The binder covers a stretch of β-strands and flanking loops on a DUF6916 family protein from an uncultured Litoreibacter species. The strands mix aromatic and aliphatic side chains with polar ones, while the loops are rich in serine, proline and charged residues. All structures and outcomes here were computed rather than measured, and may not reflect real binding.

The target, possibly one domain of the full protein: MFDFEPDHFEQIIGQQVLVSDGQNQLTLIVEDVKIRDKGPATSSLGAPATPSGFRQSFSVGLRGPVDPILPDRVCQMELPRFGVHELFISPYSADDAGTYYEIVFA

The starting minibinder, 88 residues long: MSAEEIVRRNARRLAGILLNRPEDFGRMSEREVMELMEELFERVKRRIEEEGMSAEEARELLARLFIERMGRNVAVVIDGDFVYAVPQ

Predicted starting complex, target first:
């Protein structure tokens, strides 16, 4: 699995991503990357920590057509420069200009 | 933002953590997944309650949304202390 960081998606802002669930294809445009100050928490109660507790947390915003709307799912995404990867993508809002999606990395 | 929207965003974040970092998810026990869910929920609980939804209602909605998302995307396999996500 490619280990994505915010700067990977920042390099393709404004570019197209082809999203496929094996039956349908949709073109989205990368709009922004939002960086958070903290990654996923490990339990303060002493549960074994995962390495993800020190990773940069970020999300990627994308815009697609008003219709069709992809439901929440892991899709094949063809990224400029970075090739094809399986990523979970989720719609979160829509307006007259399109339907908006996010990819969350912890 | 409404309480329901806050809960839906929390569910998306949890799913993203588990599905977009599969090497990390593949090393988590069921207990660790449940603890992560509660940790993320606690971060937003006060805002949810301020917007008029009880914590109990919010946890029920979160659980339903999470199960729905995980069942749609992956089968979760438990093998001892390891949890694996496999495509459906």
């Amino acid at each position: 699995m490619f280990d994505f960081e915010p700067d990977h998606f920042e390099q393709i802002i404004g570019q197209q991503v082809l999203v496929s669930d094996g039956q349908n294809q949709l073109t989205l445009i990368v709009e922004d990357v939002k960086i958070r100050d903290k990654g996923p928490a490990t339990s303060s109660l002493g549960a074994p920590a995962t390495p993800s507790g020190f990773r940069q947390s970020f999300s990627v915003g994308l815009r697609g057509p008003v219709d069709p709307i992809l439901p929440d799912r892991v899709c094949q995404m063809e990224l400029p420069r970075f090739g094809v990867h399986e990523l979970f993508i989720s719609p979160y809002s829509a307006d007259d200009a399109g339907t908006y999606y996010e990819i969350v990395f912890a | 933002m409404s309480a329901e929207e806050i809960v839906r965003r929390n569910a998306r974040r949890l799913a993203g953590i588990l599905l977009n970092r599969p090497e990390d998810f593949g090393r988590m026990s069921e207990r660790e997944v449940m603890e992560l869910m509660e940790e993320l929920f606690e971060r937003v609980k006060r805002r949810i309650e301020e917007e008029g939804m009880s914590a109990e209602e919010a946890r029920e909605l979160l659980a339903r949304l999470f199960i729905e998302r995980m069942g749609r995307n992956v089968a979760v396999v438990i093998d001892g202390d390891f949890v694996y996500a496999v495509p459906q």

Each variant was made from, and compared with, the best design up to that point, called the parent sequence. All mutations were in the binder.

## Variant 1: E60N and P87R

E60N with P87R produced tighter predicted binding than the starting design. The original binder could not be placed reliably on the target, but this one could. Neither Asn60 in its third helix nor Arg87 in its second strand made a lasting contact, so the contacts did not explain the gain. This variant became the parent sequence.

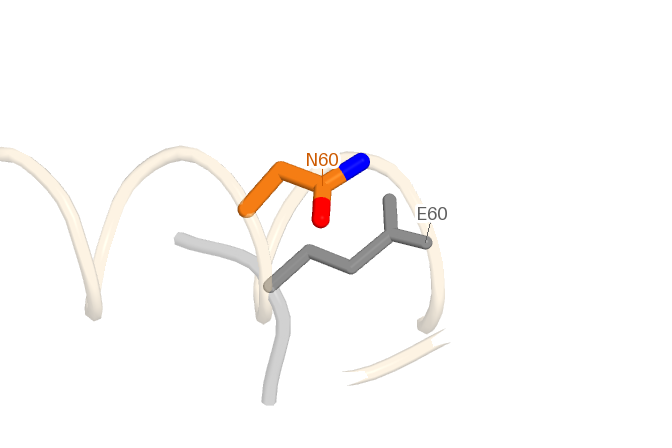
E60N, with the old side chain gray and the new one orange; target residues, blue in other close-ups, are too distant to be drawn. In every panel, a dashed line is a polar contact in that particular model; only those that persist from model to model count as bonds in the text.

## Variant 2: R12Y and N20K

Per the model, R12Y with N20K probably lowered affinity sharply. In the binder's first helix, Arg12 had rested against target Asp72 and Ser90. Binder Asn20 had nestled against target Phe88 and Phe105 while hydrogen-bonding to the backbone of Phe88 and Val104. The variant had no dependable placement. Lysine cannot both donate and accept hydrogen bonds as an amide does, which may have mattered, but either mutation could have been responsible.

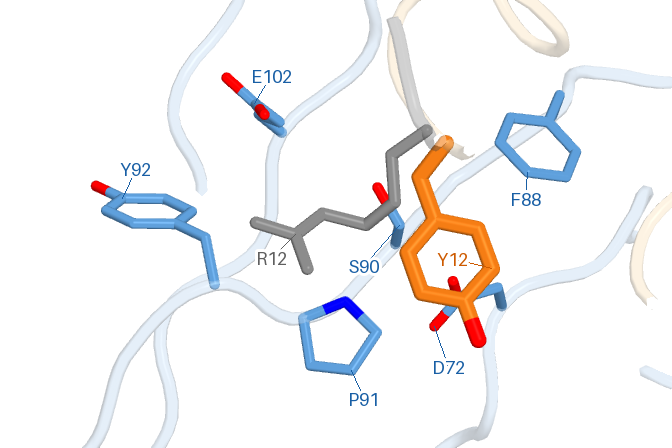
R12Y laid onto the parent's pose, near target Asp72, Ser90 and Tyr92.

## Variant 3: P22R

The expected effect of P22R on affinity was detrimental. Pro22, in a binder loop, had leaned on target Met1, and with arginine there the model found no convincing arrangement. Proline restricts the backbone, so it may also have held this loop in a useful shape.

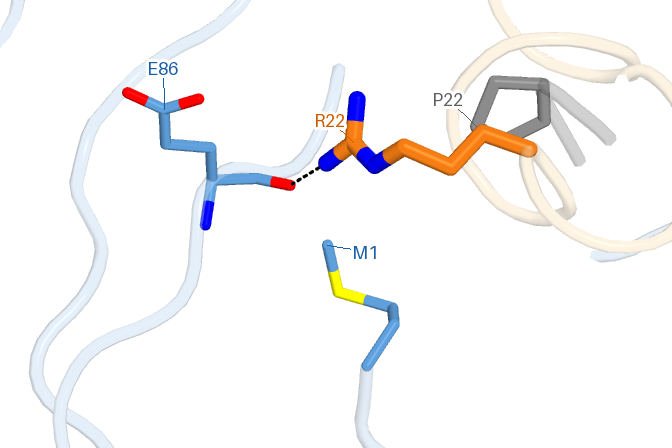
P22R with target Met1 and Glu86.

## Variant 4: G16R

G16R seemed to hurt predicted binding badly. Gly16, in the binder's first helix, had just grazed target Phe88 and Val104, and the variant could not be docked with confidence. Having no side chain, glycine probably let the helix approach this hydrophobic patch closely, leaving little room for a long, charged replacement.

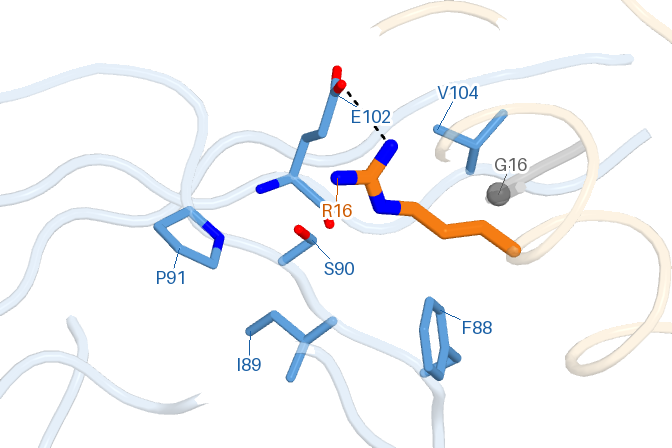
G16R with target Phe88, Ser90, Glu102 and Val104.

## Variant 5: D24S and E35I

With D24S and E35I, computed binding went down. Binder loop residue Asp24 had formed a salt bridge with target Arg55 and touched Ala49 and Thr50, while Glu35 in the binder's second helix had lain against target Leu45. Neither replacement kept a stable contact. The binder shifted, pairing its Glu23 with target Arg55, its Arg87 with target Glu86 and its Asn73 with target Val74, but these gains apparently did not compensate.

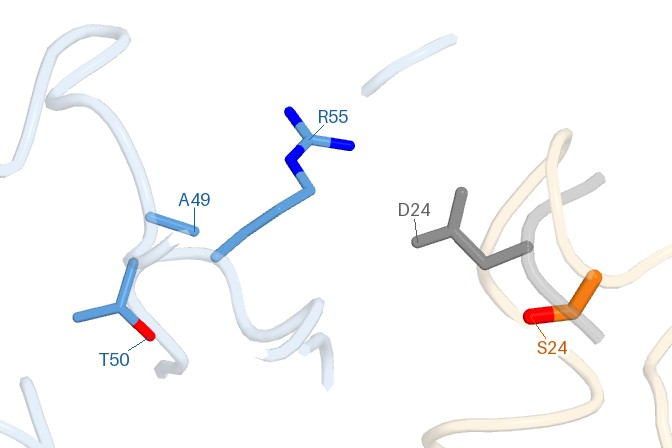
D24S with target Ala49, Thr50 and Arg55.

## Variant 6: R31N

The R31N variant was predicted to bind about as strongly as the parent sequence. Neither side chain at this position in the binder's second helix engaged the target consistently. The pose moved and binder Arg21 lost its hydrogen bond to the backbone of target Ala106, at no evident cost. The mutation was not kept.

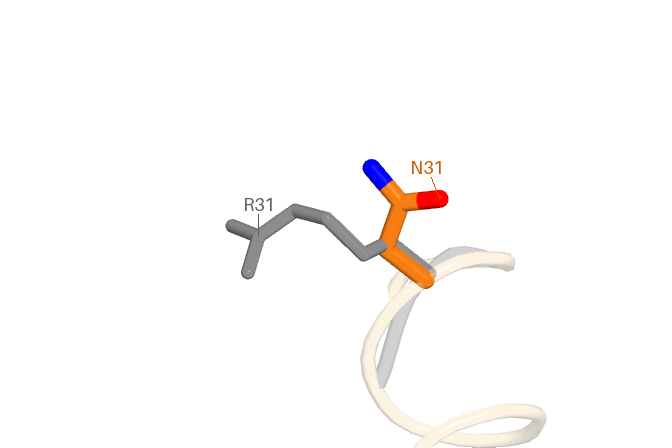
R31N, with the old binder laid onto the new pose and no target residue near enough to draw.

## Variant 7: E35N

Compared with the parent sequence, E35N produced roughly equivalent modelled binding. The binder shifted, and its Asn35 did not keep the glutamate's contact with target Leu45. That contact therefore looked dispensable, hinting that the loss in variant 5 came from D24S or from isoleucine in particular. The parent sequence stayed unchanged.

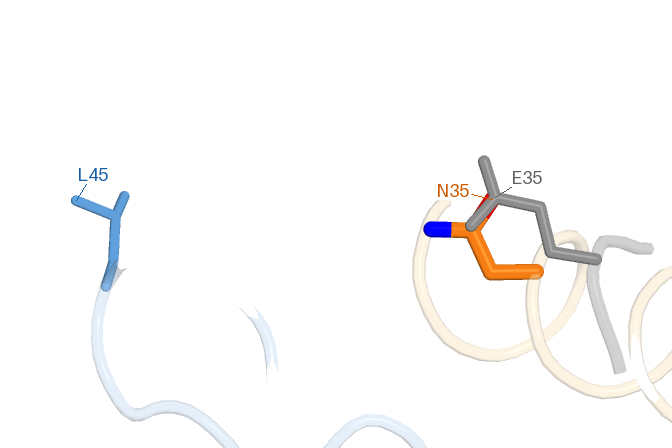
E35N with target Leu45.

## Variant 8: R13E and E32R

According to the model, R13E with E32R probably reduced affinity. Arg13 in the binder's first helix had sat near the like-charged target Arg36, and Glu32 in its second helix had brushed target Leu45 and Ala47. Reversing the charge at position 13 might have relieved repulsion, yet no reliable complex emerged. The old contacts offered little explanation.

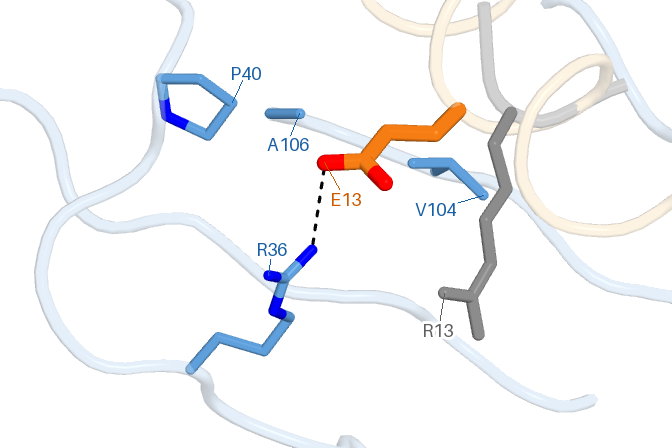
R13E with target Arg36, Pro40, Val104 and Ala106.

## Variant 9: R12Y and R21Y

The predicted effect of R12Y with R21Y was strongly detrimental. Binder loop residue Arg21 had formed a salt bridge with target Asp3, hydrogen-bonded to the backbone of Phe4 and Ala106, and lain against Phe105 and Arg55, despite the latter's like charge. Tyrosine lacks arginine's charge and its spread of hydrogen-bond donors, which could explain why the variant found no settled position. However, binder Arg12 was replaced too, as in variant 2, so the blame could not be divided.

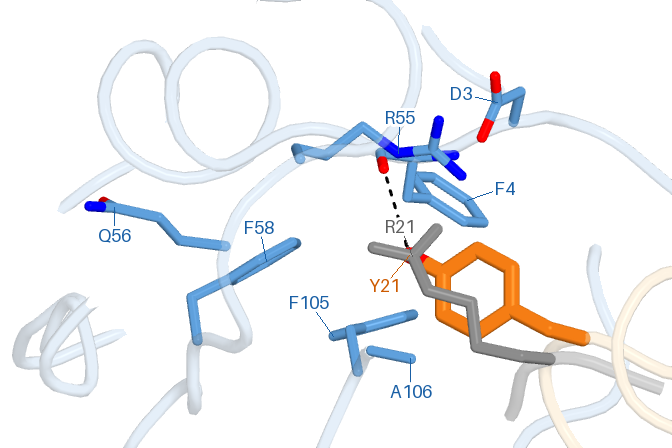
R21Y with target Asp3, Phe4, Arg55, Phe105 and Ala106.

## Variant 10: I67A

I67A seemed to help predicted binding greatly. Ile67, in the binder's third helix, had made no persistent contact, and Ala67 only skimmed target Ser44, but the binder shifted. Its Arg13 now met target Glu102, its Asn20 met target Leu87, and its Arg21 hydrogen-bonded to the backbone of target Gln56. In exchange, binder Arg12, Arg21 and Arg69 gave up contacts with target Ser90, Asp3 and Asp72, respectively.

The benefit was probably indirect, with the smaller side chain allowing the binder to seat itself differently. This variant became the parent sequence.

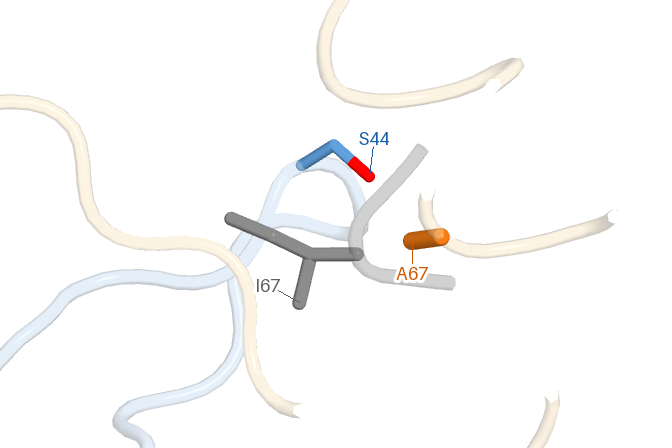
I67A near target Ser44, with the old binder laid onto the new pose.

## Variant 11: P22F and M34Y

With P22F and M34Y, modelled binding fell steeply. Binder Pro22 had touched target Met1, and Met34 in the binder's second helix had pressed against target Phe88. No trustworthy pose remained. Losing the proline had already been unfavorable in variant 3, and a rigid tyrosine may have fitted less well than flexible methionine, although M34Y was never tried alone.

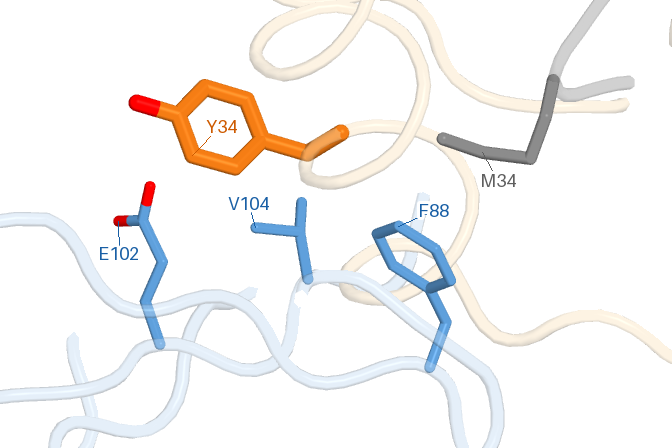
M34Y laid onto the parent's pose, near target Phe88, Glu102 and Val104.

## Variant 12: D24S and V76Y

The variant carrying D24S and V76Y was expected to bind far less strongly. At binder position 24, the salt bridge to target Arg55 became a hydrogen bond. Val76 in the binder's first strand had lightly touched target Thr42 and Ser44, whereas Tyr76 held no regular contact, and the binder adopted a different pose. Lost charge, added bulk or both could have been the cause.

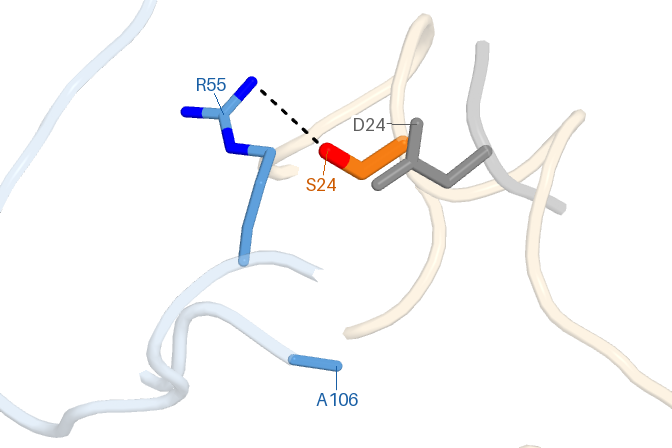
D24S with target Arg55 and Ala106.

## Variant 13: R12K and R13F

R12K with R13F produced much looser predicted binding than the parent sequence. Binder Lys12 preserved the salt bridge to target Asp72, and added contact with Ser90 and a hydrogen bond to the backbone of Pro91. Binder Phe13 still touched target Val104 but lost arginine's salt bridge to Glu102. As the pose shifted, binder Phe82 parted from target Val104, and binder Tyr84 from target Ser57 and Ala106. These changes pointed more toward R13F, without isolating it.

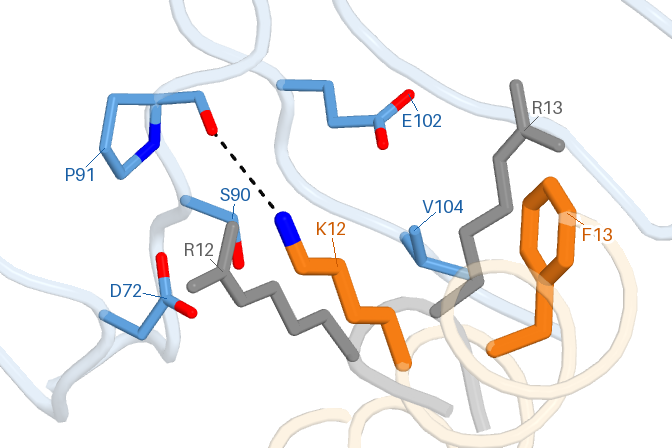
R12K and R13F with target Asp72, Ser90, Pro91, Glu102 and Val104.

## Variant 14: R21F and F82Y

Per the model, R21F with F82Y probably lowered affinity a great deal. Binder Arg21 had hydrogen-bonded to the backbone of target Phe4, Gln56 and Ala106, while Phe82 in the binder's second strand had rested on target Arg36 and Val104. The variant could not be positioned with any certainty. A phenyl ring cannot replace those hydrogen bonds, a plausible reason that echoed variant 9, though a second mutation again clouded the result.

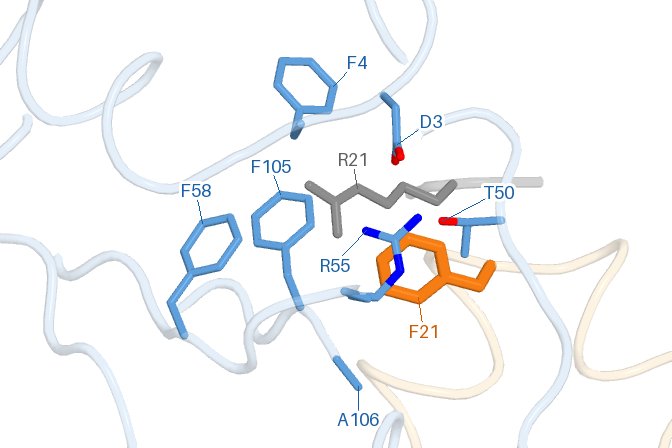
R21F with target Phe4, Arg55, Phe105 and Ala106.

## Variant 15: R27G

Little or no effect on affinity was expected from R27G. This binder loop position had no sustained contact with the target before or after. Binder Arg12 gained a hydrogen bond to the backbone of target Pro91 without noticeable benefit, and the mutation was not carried forward.

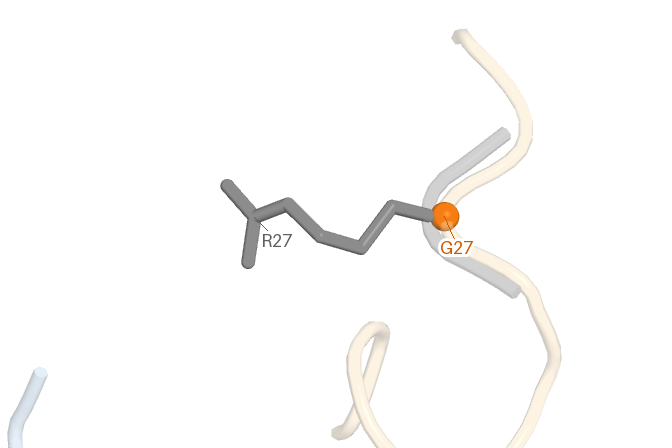
R27G, with no target residue close enough to show.

## Variant 16: I6K and A11V

I6K with A11V seemed to help computed binding. Both positions lay in the binder's first helix, and neither engaged the target steadily in either design. Elsewhere, binder Arg12 gained contact with target Ser90 and a hydrogen bond to the backbone of Pro91, and binder Asp79 reached target Arg36. Binder Arg13 no longer sat close to that arginine, while binder Phe82 lost touch with both it and target Val104.

Reduced charge repulsion may have contributed, whereas the Pro91 bond had also appeared in variant 15 without a gain. Neither mutation could be credited alone, and both were kept.

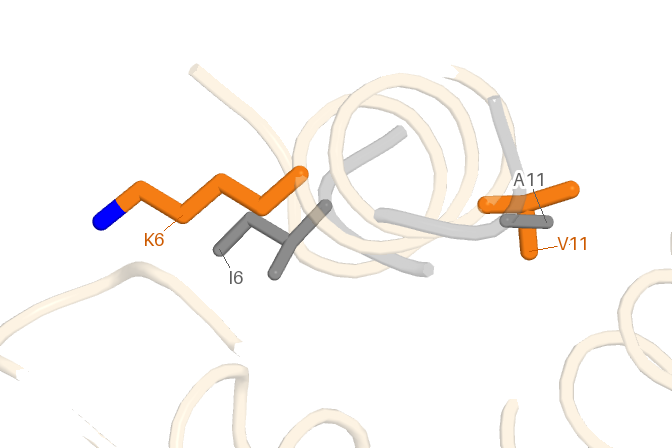
I6K and A11V, with no target residue near enough to appear.

## The final design and its interface

Variant 16 was the best overall. It carried I6K, A11V, E60N, I67A and P87R, had a confidently modelled interface, and was predicted to bind far better than the starting design.

Its sequence: MSAEEKVRRNVRRLAGILLNRPEDFGRMSEREVMELMEELFERVKRRIEEEGMSAEEARNLLARLFAERMGRNVAVVIDGDFVYAVRQ

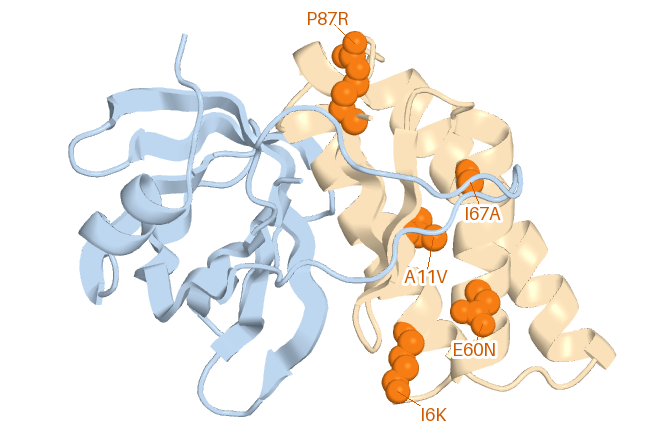
The final complex, with the target pale blue, the binder pale orange and side chains that differ from the start as orange spheres.

The predictions favored a binder whose first helix lay close against target Phe88 and Val104. That meant glycine at binder position 16, nonpolar Ala15, Ile17, Leu19 and Met34 around the patch, and an amide at Asn20 to bond with the target's backbone.

Around this center, they favored complementary charges: binder Arg9 and Arg13 with target Glu102, binder Arg12 with target Asp72, and binder Asp24 with target Arg55. In the binder's loop, Pro22 was preferred, and Arg21 reached both the target's backbone and its Glu5. The binder's strands extended the interface, with Tyr84 against target Arg36 and Ser57, and Arg87 joined backbone to backbone with target Ser52. Most of these preferences rested on contacts or paired mutations rather than single changes.

The retained mutations all arose at positions with little direct contact, most clearly the trimming of binder Ile67. The predictions thus favored adjusting such supporting positions while avoiding bulk at binder position 16, the loss of Pro22 or Asp24, and aromatic replacements for the arginines at 12, 13 and 21.